# Side-chain swaps in a nanobody directed at a DUF3969 family protein

The target was a DUF3969 family protein from Marininema halotolerans.

Target sequence: MKIEVNKKVEMEQLSLVICIGLLQAFKEGALTLEEIEQYFFSPYTAKKLEQIGLDKKITDIVWMGCELEDIASLIPGELNNEISSLINVSLKEIDKIKNKQLPDKLLR

Starting nanobody (VHH), numbered sequentially along the chain: QVQLVESGGGLVQAGGSLRLSCAASGSIASFFIAGWYRQAPGKQRELVAAITRRGRIFYADSVKGRFTLSRDNAKNTVYLQMNSLKPEDTAVYYCNVRDDREYWGQGTQVTVSS

Here is the predicted structure of the unmutated complex.
């Protein structure tokens, strides 16, 4: 399966949707921390999005997601609060960047 | 082989200040997780303050506004500035540093007298 996104605004929207989906799945125990890191919350992903030129607020969310491992090990009692905060920030950023046109279909 | 050198502990009167230092010697990643934990006699070790790889800082509620954590990446050193010290802050303070491996200091005694 291949997903293709060519417009910056759609890349930003999709990146935030991916963040929300992975964070919610982790929060509900459907995915592990290692799985969401492998999918999206890694320095590799954050650097790729920066190279593409996505808005810093979005790449910062990915960087903050990379810190969930640190939070889980150092201050595990704060983990759920951080997951919820990242979901809320991601939803807020989607609301700010609403596309004026419908996005293109993702599957190619 | 990373060794942590802790310093700055000691005896101080209530209301006083101390600055703890924790220097990592040896080969450590350029960005590291660090924190200070403390353990009073008969109590469990508790987090005091921690800094993530990206520089985000967390404090225990009991020390917020009084303690300040900082990190000097060029010197691989973490500092804990402790102001307005209280007798309840009396404990052994341990430095914890993490990159791919976790390292603990030997601990430094902080004693706050009334």
């Amino acid at each position: 399966m291949k997903i293709e996104v060519n417009k910056k605004v759609e890349m930003e929207q999709l990146s935030l949707v991916i963040c929300i989906g992975l964070l919610q799945a982790f929060k509900e125990g459907a995915l592990t921390l290692e799985e969401i890191e492998q999918y999206f919350f890694s320095p590799y992903t954050a650097k790729k999005l920066e190279q593409i030129g996505l808005d810093k607020k979005i790449t910062d969310i990915v960087w903050m997601g990379c810190e969930l491992e640190d939070i889980a090990s150092l201050i595990p009692g704060e983990l759920n609060n951080e997951i919820s905060s990242l979901i809320n920030v991601s939803l807020k950023e989607i609301d700010k960047i609403k596309n004026k046109q419908l996005p293109d279909k993702l599957l190619r | 082989q990373v060794q942590l050198v802790e310093s700055g502990g000691g005896l101080v009167q209530a209301g006083g200040s101390l600055r703890l230092s924790c220097a990592a010697s040896g080969s450590i990643a350029s960005f590291f997780i660090a924190g200070w934990y403390r353990q009073a006699p008969g109590k469990q070790r508790e987090l005091v303050a921690a800094i993530t790889r990206r520089g985000r800082i967390f404090y225990a509620d009991s020390v917020k506004g009084r303690f300040t954590l900082s990190r000097d990446n060029a010197k691989n050193t973490v500092y804990l500035q402790m102001n307005s010290l209280k007798p309840e802050d009396t404990a052994v303070y341990y430095c914890n540093v993490r990159d791919d491996r976790e390292y603990w200091g030997q601990g430094t005694q902080v004693t706050v007298s009334s």

No experiments informed this work: all structures and effects on binding are computational predictions.

## The binder's CDR1 and CDR2 loops

The first step swapped arginine for tryptophan in the binder's CDR2, R56W, and gave a poorer predicted binder. The swap exchanged a flexible, positive side chain for a large aromatic one. Neither design could be placed reliably on the target, so no contact explained the difference. The starting design remained the parent sequence, the best so far and the basis for the next swap.

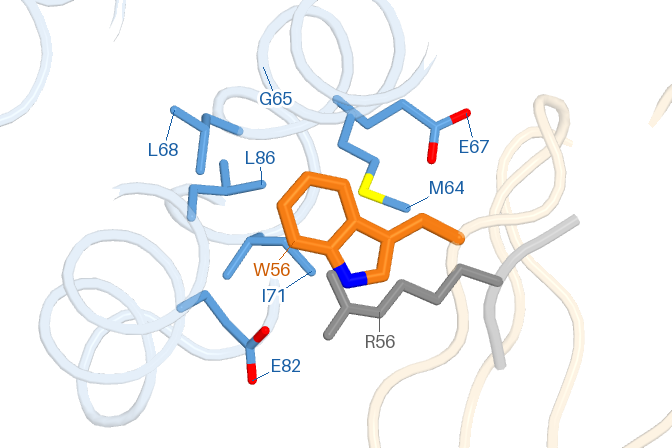
The R56W swap near target M64, E67, I71 and E82, with the old side chain in gray, the new one in orange and target residues in blue. In every panel, a dashed line is a polar contact in that particular model; the description keeps to bonds found in a majority of the models.

The second step combined R53Y+R56G, and the variant was expected to be a weaker binder than the parent sequence. CDR2 lost two positive charges, gaining a ring at one position and backbone freedom at the other. The placement stayed uncertain, and the pair was dropped.

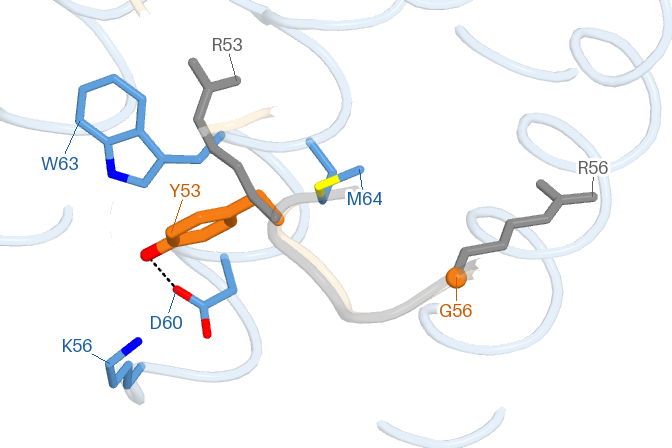
R53Y+R56G near target K56, D60, W63 and M64, with the old binder laid onto the new pose.

R54K+F58V, also in CDR2, produced a poorer predicted binder. Lysine preserved the charge at position 54, while valine replaced the ring at 58 with a short, branched group. With no dependable model of the complex, the loss could not be traced to either swap, and neither was kept.

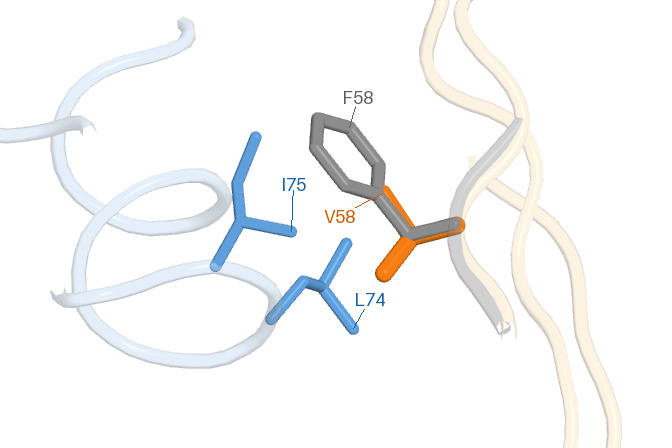
The F58V swap of this pair near target L74 and I75, with the old binder laid onto the new pose.

The next step paired a CDR1 swap with one in CDR2, I33M+G55V, and a weaker binder was expected. Methionine is more flexible than isoleucine, whereas valine restricts a backbone far more than glycine does. The binding geometry was again unresolved, and the parent sequence stood.

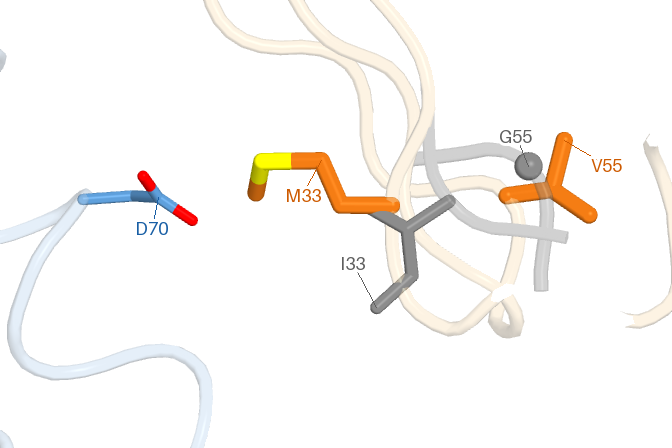
I33M+G55V near target D70, with the old binder laid onto the new pose.

With R56Q, the nanobody was a poorer predicted binder. Glutamine retained a polar side chain but removed the charge. The arginine may have offered some attraction to acidic target residues, but no trustworthy contacts supported that inference. The swap was discarded.

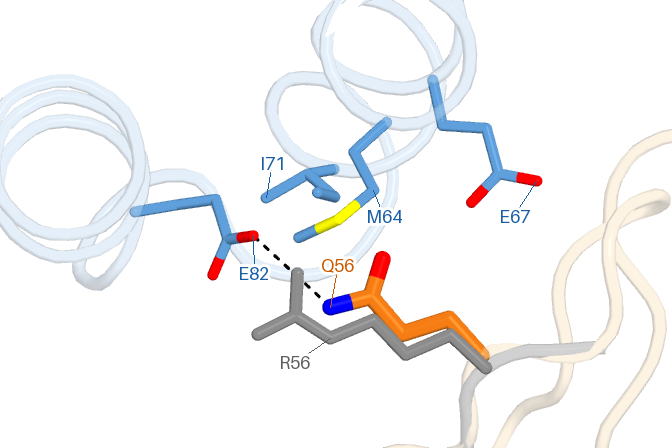
R56Q with target M64, E67, I71 and E82.

T52H+R54Y was expected to be a weaker binder than the parent sequence. It put two rings with polar groups into CDR2, in place of a small hydroxyl-bearing residue and an arginine. The model settled on no clear arrangement that could explain the result, and the pair was not retained.

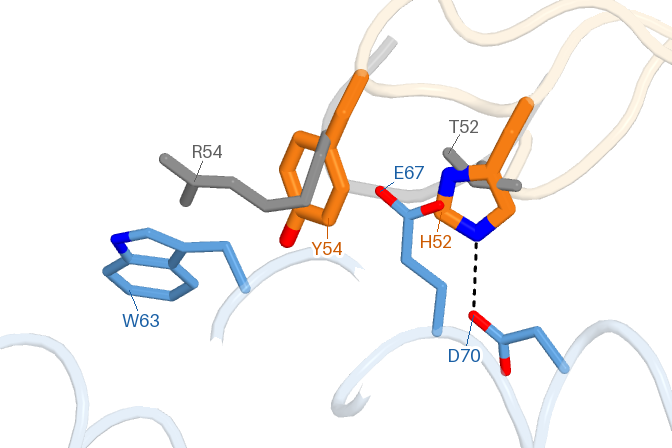
T52H+R54Y with target W63, E67 and D70.

A lone swap, G55I, yielded a poorer predicted binder and was set aside. Glycine permits backbone angles that branched residues adopt with difficulty, so isoleucine may have strained the CDR2 turn. That would also fit the earlier variant carrying valine here, although neither had a reliable pose.

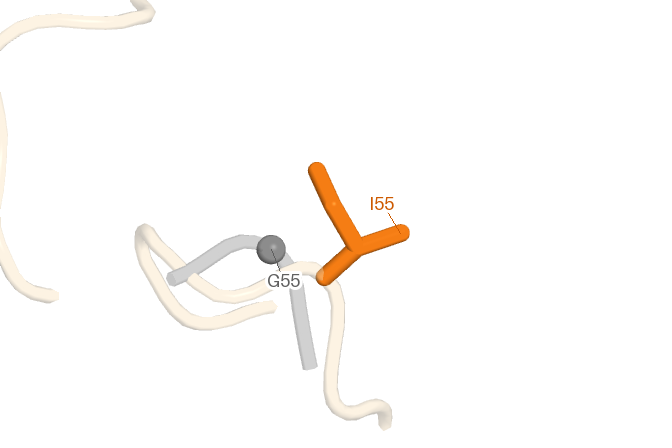
G55I, with no target residue close enough to be drawn.

After R53N, the nanobody was an about equally good predicted binder. A long, charged side chain had become a short, neutral amide, and the position on the target remained undetermined. The parent sequence kept its arginine.

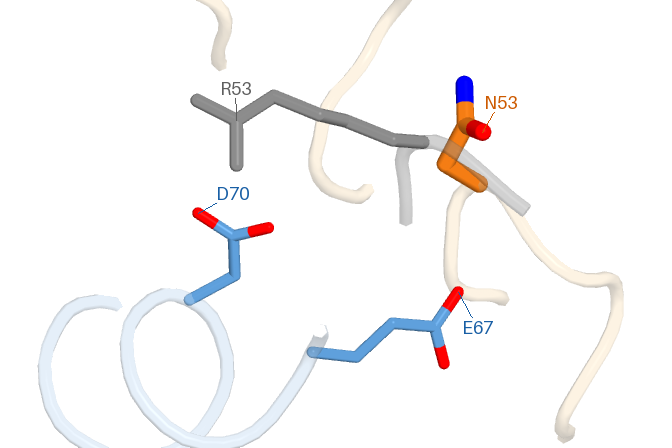
R53N with target E67 and D70.

The combination R53N+F58V gave a poorer predicted binder and was dropped. Since R53N alone had made little difference, the comparison pointed to F58V as the costly swap, at least alongside asparagine. Position 58 may have needed a larger side chain, but there were no firm contacts to show why.

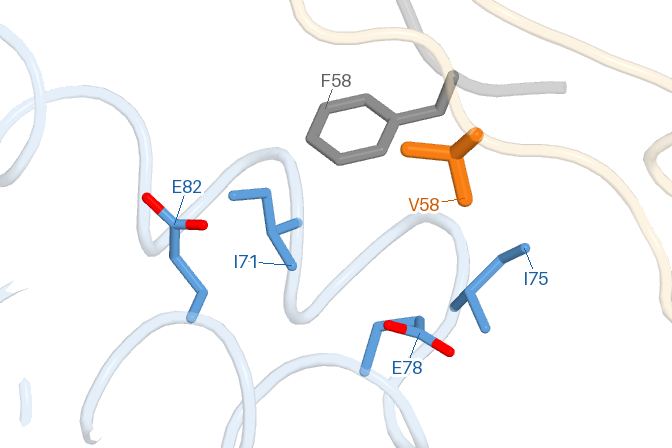
The F58V swap of this pair with target I71, I75, E78 and E82.

## Binder positions 54 to 58 and the target surface

The tenth step introduced R54Y+F58W, and this variant was expected to be a stronger binder. For the first time, the nanobody took up a well-defined position. Its Y54 lay against P43, W63, C66 and E67 in the target's helices, while its W58 rested on I75 in a target loop. Tyrosine's flat ring plausibly suited the proline, tryptophan and cysteine surfaces, and tryptophan offered isoleucine a broad nonpolar face.

Neither swap could take sole credit, particularly as R54Y had already appeared, with T52H, in a poorer predicted binder. Both were carried into the new parent sequence.

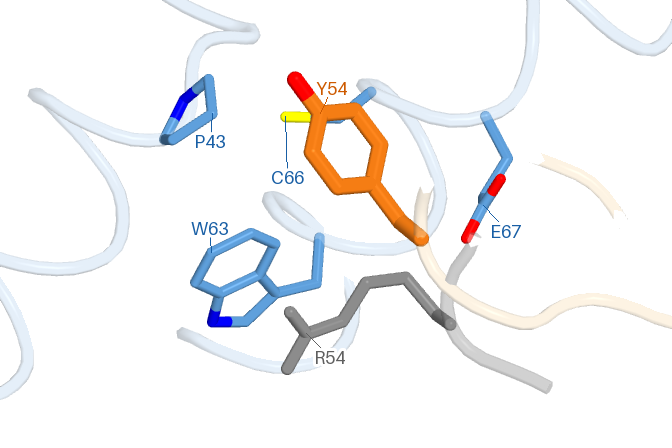
The R54Y swap of this pair with target P43, W63, C66 and E67.

Y54I made the nanobody a far poorer predicted binder. The tyrosine had touched target P43, W63, C66 and E67, but with isoleucine the complex no longer had a dependable pose. Nonpolar character alone was apparently insufficient, and the site seemed to need the ring's reach and shape, or perhaps its hydroxyl. Tyrosine stayed.

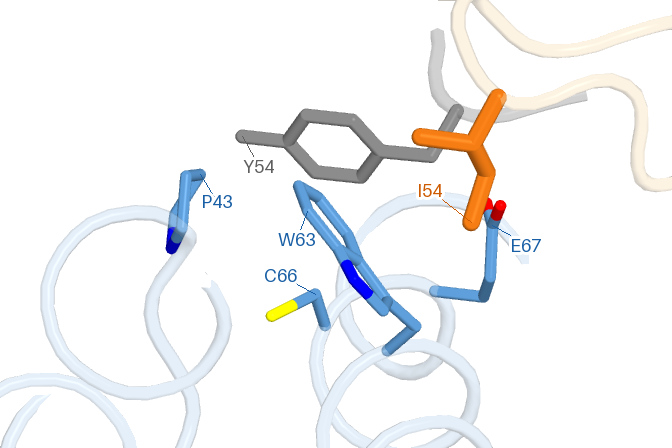
Y54I with target P43, W63, C66 and E67, the variant laid onto the earlier design's pose.

R56W was then applied to the current parent sequence, and the result was a better predicted binder. The binder's arginine had leaned on target E67 and I71 and formed a salt bridge with E82. Tryptophan gave up that charge pairing but still touched these residues, and it extended over M64 and I75. Binder W56 and Y54 each gained a backbone hydrogen bond to target E67, while binder A50 lost contact with target L74.

Wider nonpolar coverage and the added hydrogen bonds probably outweighed the salt bridge. The same swap had given a poorer predicted binder in the first step, which suggested that its value depended on Y54 and W58 having established a pose. W56 joined the parent sequence.

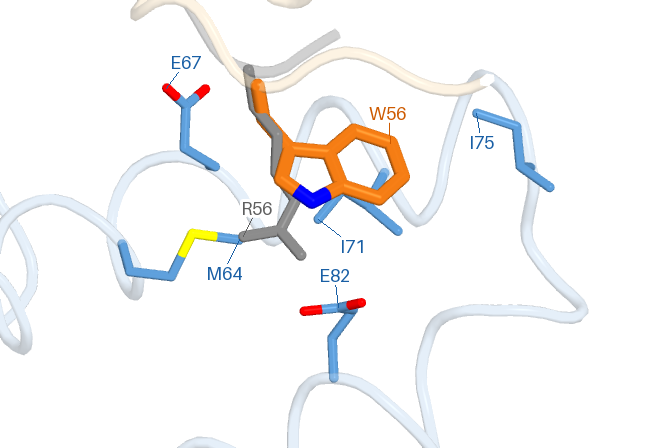
R56W with target M64, E67, I71, I75 and E82.

The following step, W58L+R101N, changed CDR2 and CDR3 together and was expected to give a much weaker binder. Binder W58 had spanned target I75 and E78. Leucine kept I75 and met I71 and L74 instead of E78. Binder A50 regained target L74, but W56 lost I75, as though the loop had settled differently.

Position 101 made no persistent target contact as either arginine or asparagine. Loss of the ring was therefore the likelier cause, in keeping with the valine variants at 58, although an indirect effect of R101N could not be excluded. Both swaps were rejected.

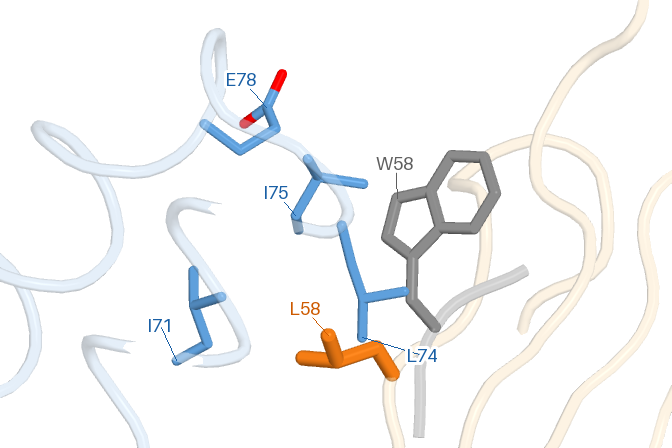
The W58L swap of this pair with target I71, L74, I75 and E78.

A far poorer predicted binder resulted from Y54K. Tyrosine had covered target P43, W63, C66 and E67 and made a backbone hydrogen bond to E67; with lysine, the placement became uncertain. A positive charge might seem suited to a neighboring glutamate, but a narrow, flexible chain probably could not replace the ring against the rest of the patch. The parent sequence was unchanged.

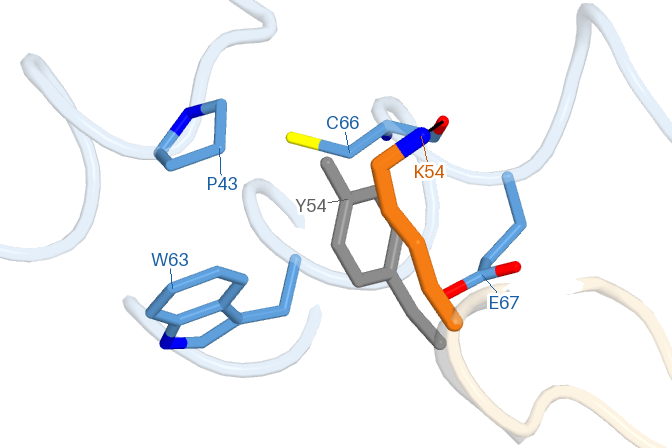
Y54K with target P43, W63, C66 and E67.

## The surface around target E67 and D70

With T52F in CDR2, the nanobody was expected to be a much stronger binder. Threonine had hydrogen-bonded to target E67 and touched D70. Phenylalanine surrendered that bond but lay across E67, D70, I71, L74 and I75. The backbone hydrogen bond of binder R53 moved from target D70 to E67, and binder R98 in CDR3 came to rest against target L74.

The ring probably buried a hydrophobic stretch that threonine was too short to reach. Histidine had been tried here in a poorer predicted binder, but it is more polar and had been paired with R54Y in a design lacking both new tryptophans. F52 entered the parent sequence.

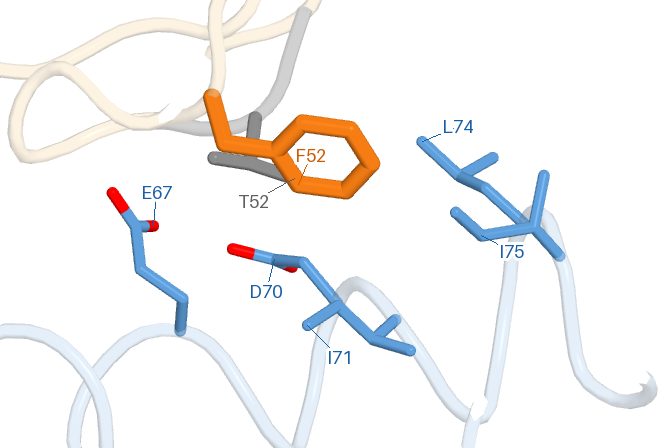
T52F with target E67, D70, I71, L74 and I75.

I33V+Y54E gave a far poorer predicted binder. In CDR1, valine touched target D70 and L74 just as isoleucine had. Glutamate at 54 lost the tyrosine's contacts with target P43, C66 and E67, including the backbone hydrogen bond. It lay instead against D60, W63 and M64, with its negative charge close to those of D60 and E67.

The wider interface shifted too. Binder F52 lost target D70 and L74, the salt bridge to D70 passed from binder R53 to R98, and binder F32 and R53 met target W63. Charge repulsion and loss of the ring were the likely causes, though the two swaps were not separated. Neither was kept.

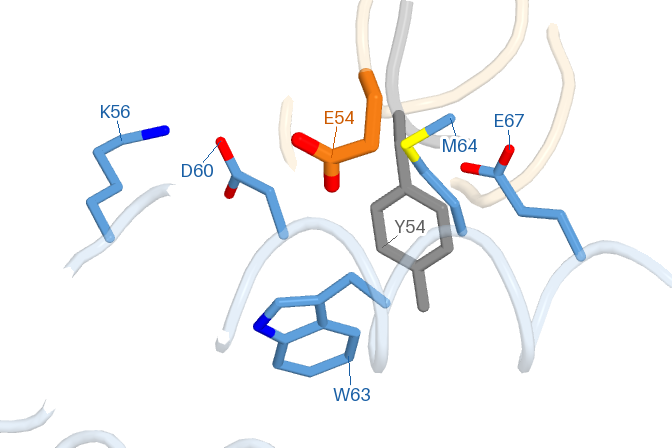
The Y54E swap of this pair with target K56, D60, W63, M64 and E67, the old binder laid onto the new pose.

## The interface as a whole

The best design carried T52F+R54Y+R56W+F58W. It was a far better predicted binder than the starting nanobody, and its interface was modelled with confidence.

Final sequence: QVQLVESGGGLVQAGGSLRLSCAASGSIASFFIAGWYRQAPGKQRELVAAIFRYGWIWYADSVKGRFTLSRDNAKNTVYLQMNSLKPEDTAVYYCNVRDDREYWGQGTQVTVSS

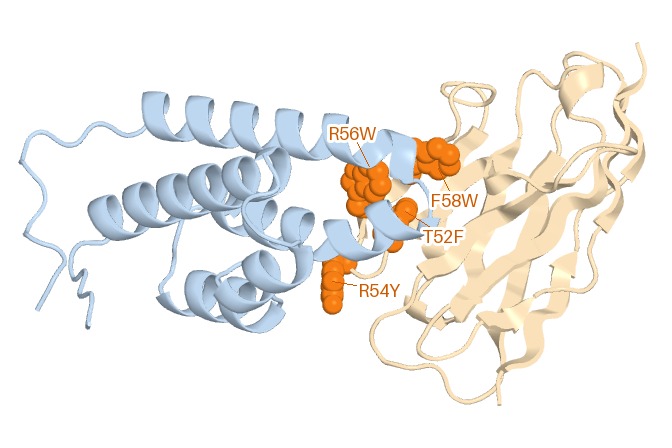
The whole final complex, with the target in pale blue, the binder in pale orange and the side chains that differ from the start as orange spheres.

The predictions favored a CDR2 rich in aromatic side chains, laid over a largely helical target surface. At binder position 54 they favored tyrosine against target P43, W63, C66 and E67, and at 52 phenylalanine reaching target I71, L74 and I75. With Y54 and W58 present, position 56 did best as tryptophan, spanning target M64, E67, I71, I75 and E82. Tryptophan at 58 covered target I75 and E78.

Polar contacts centered on target E67, which made backbone hydrogen bonds with binder R53, Y54, G55 and W56, and on target D70, which formed a salt bridge with binder R53. Binder I33 added contact with target D70 and L74, and binder R98 with L74.

The predictions argued against isoleucine, lysine or glutamate at 54 and, less firmly, against smaller aliphatic residues at 58 or branched replacements for glycine at 55. Although the target site carried several acidic residues, the models favored covering the hydrophobic surface between them with rings, even at the cost of a salt bridge or a side-chain hydrogen bond.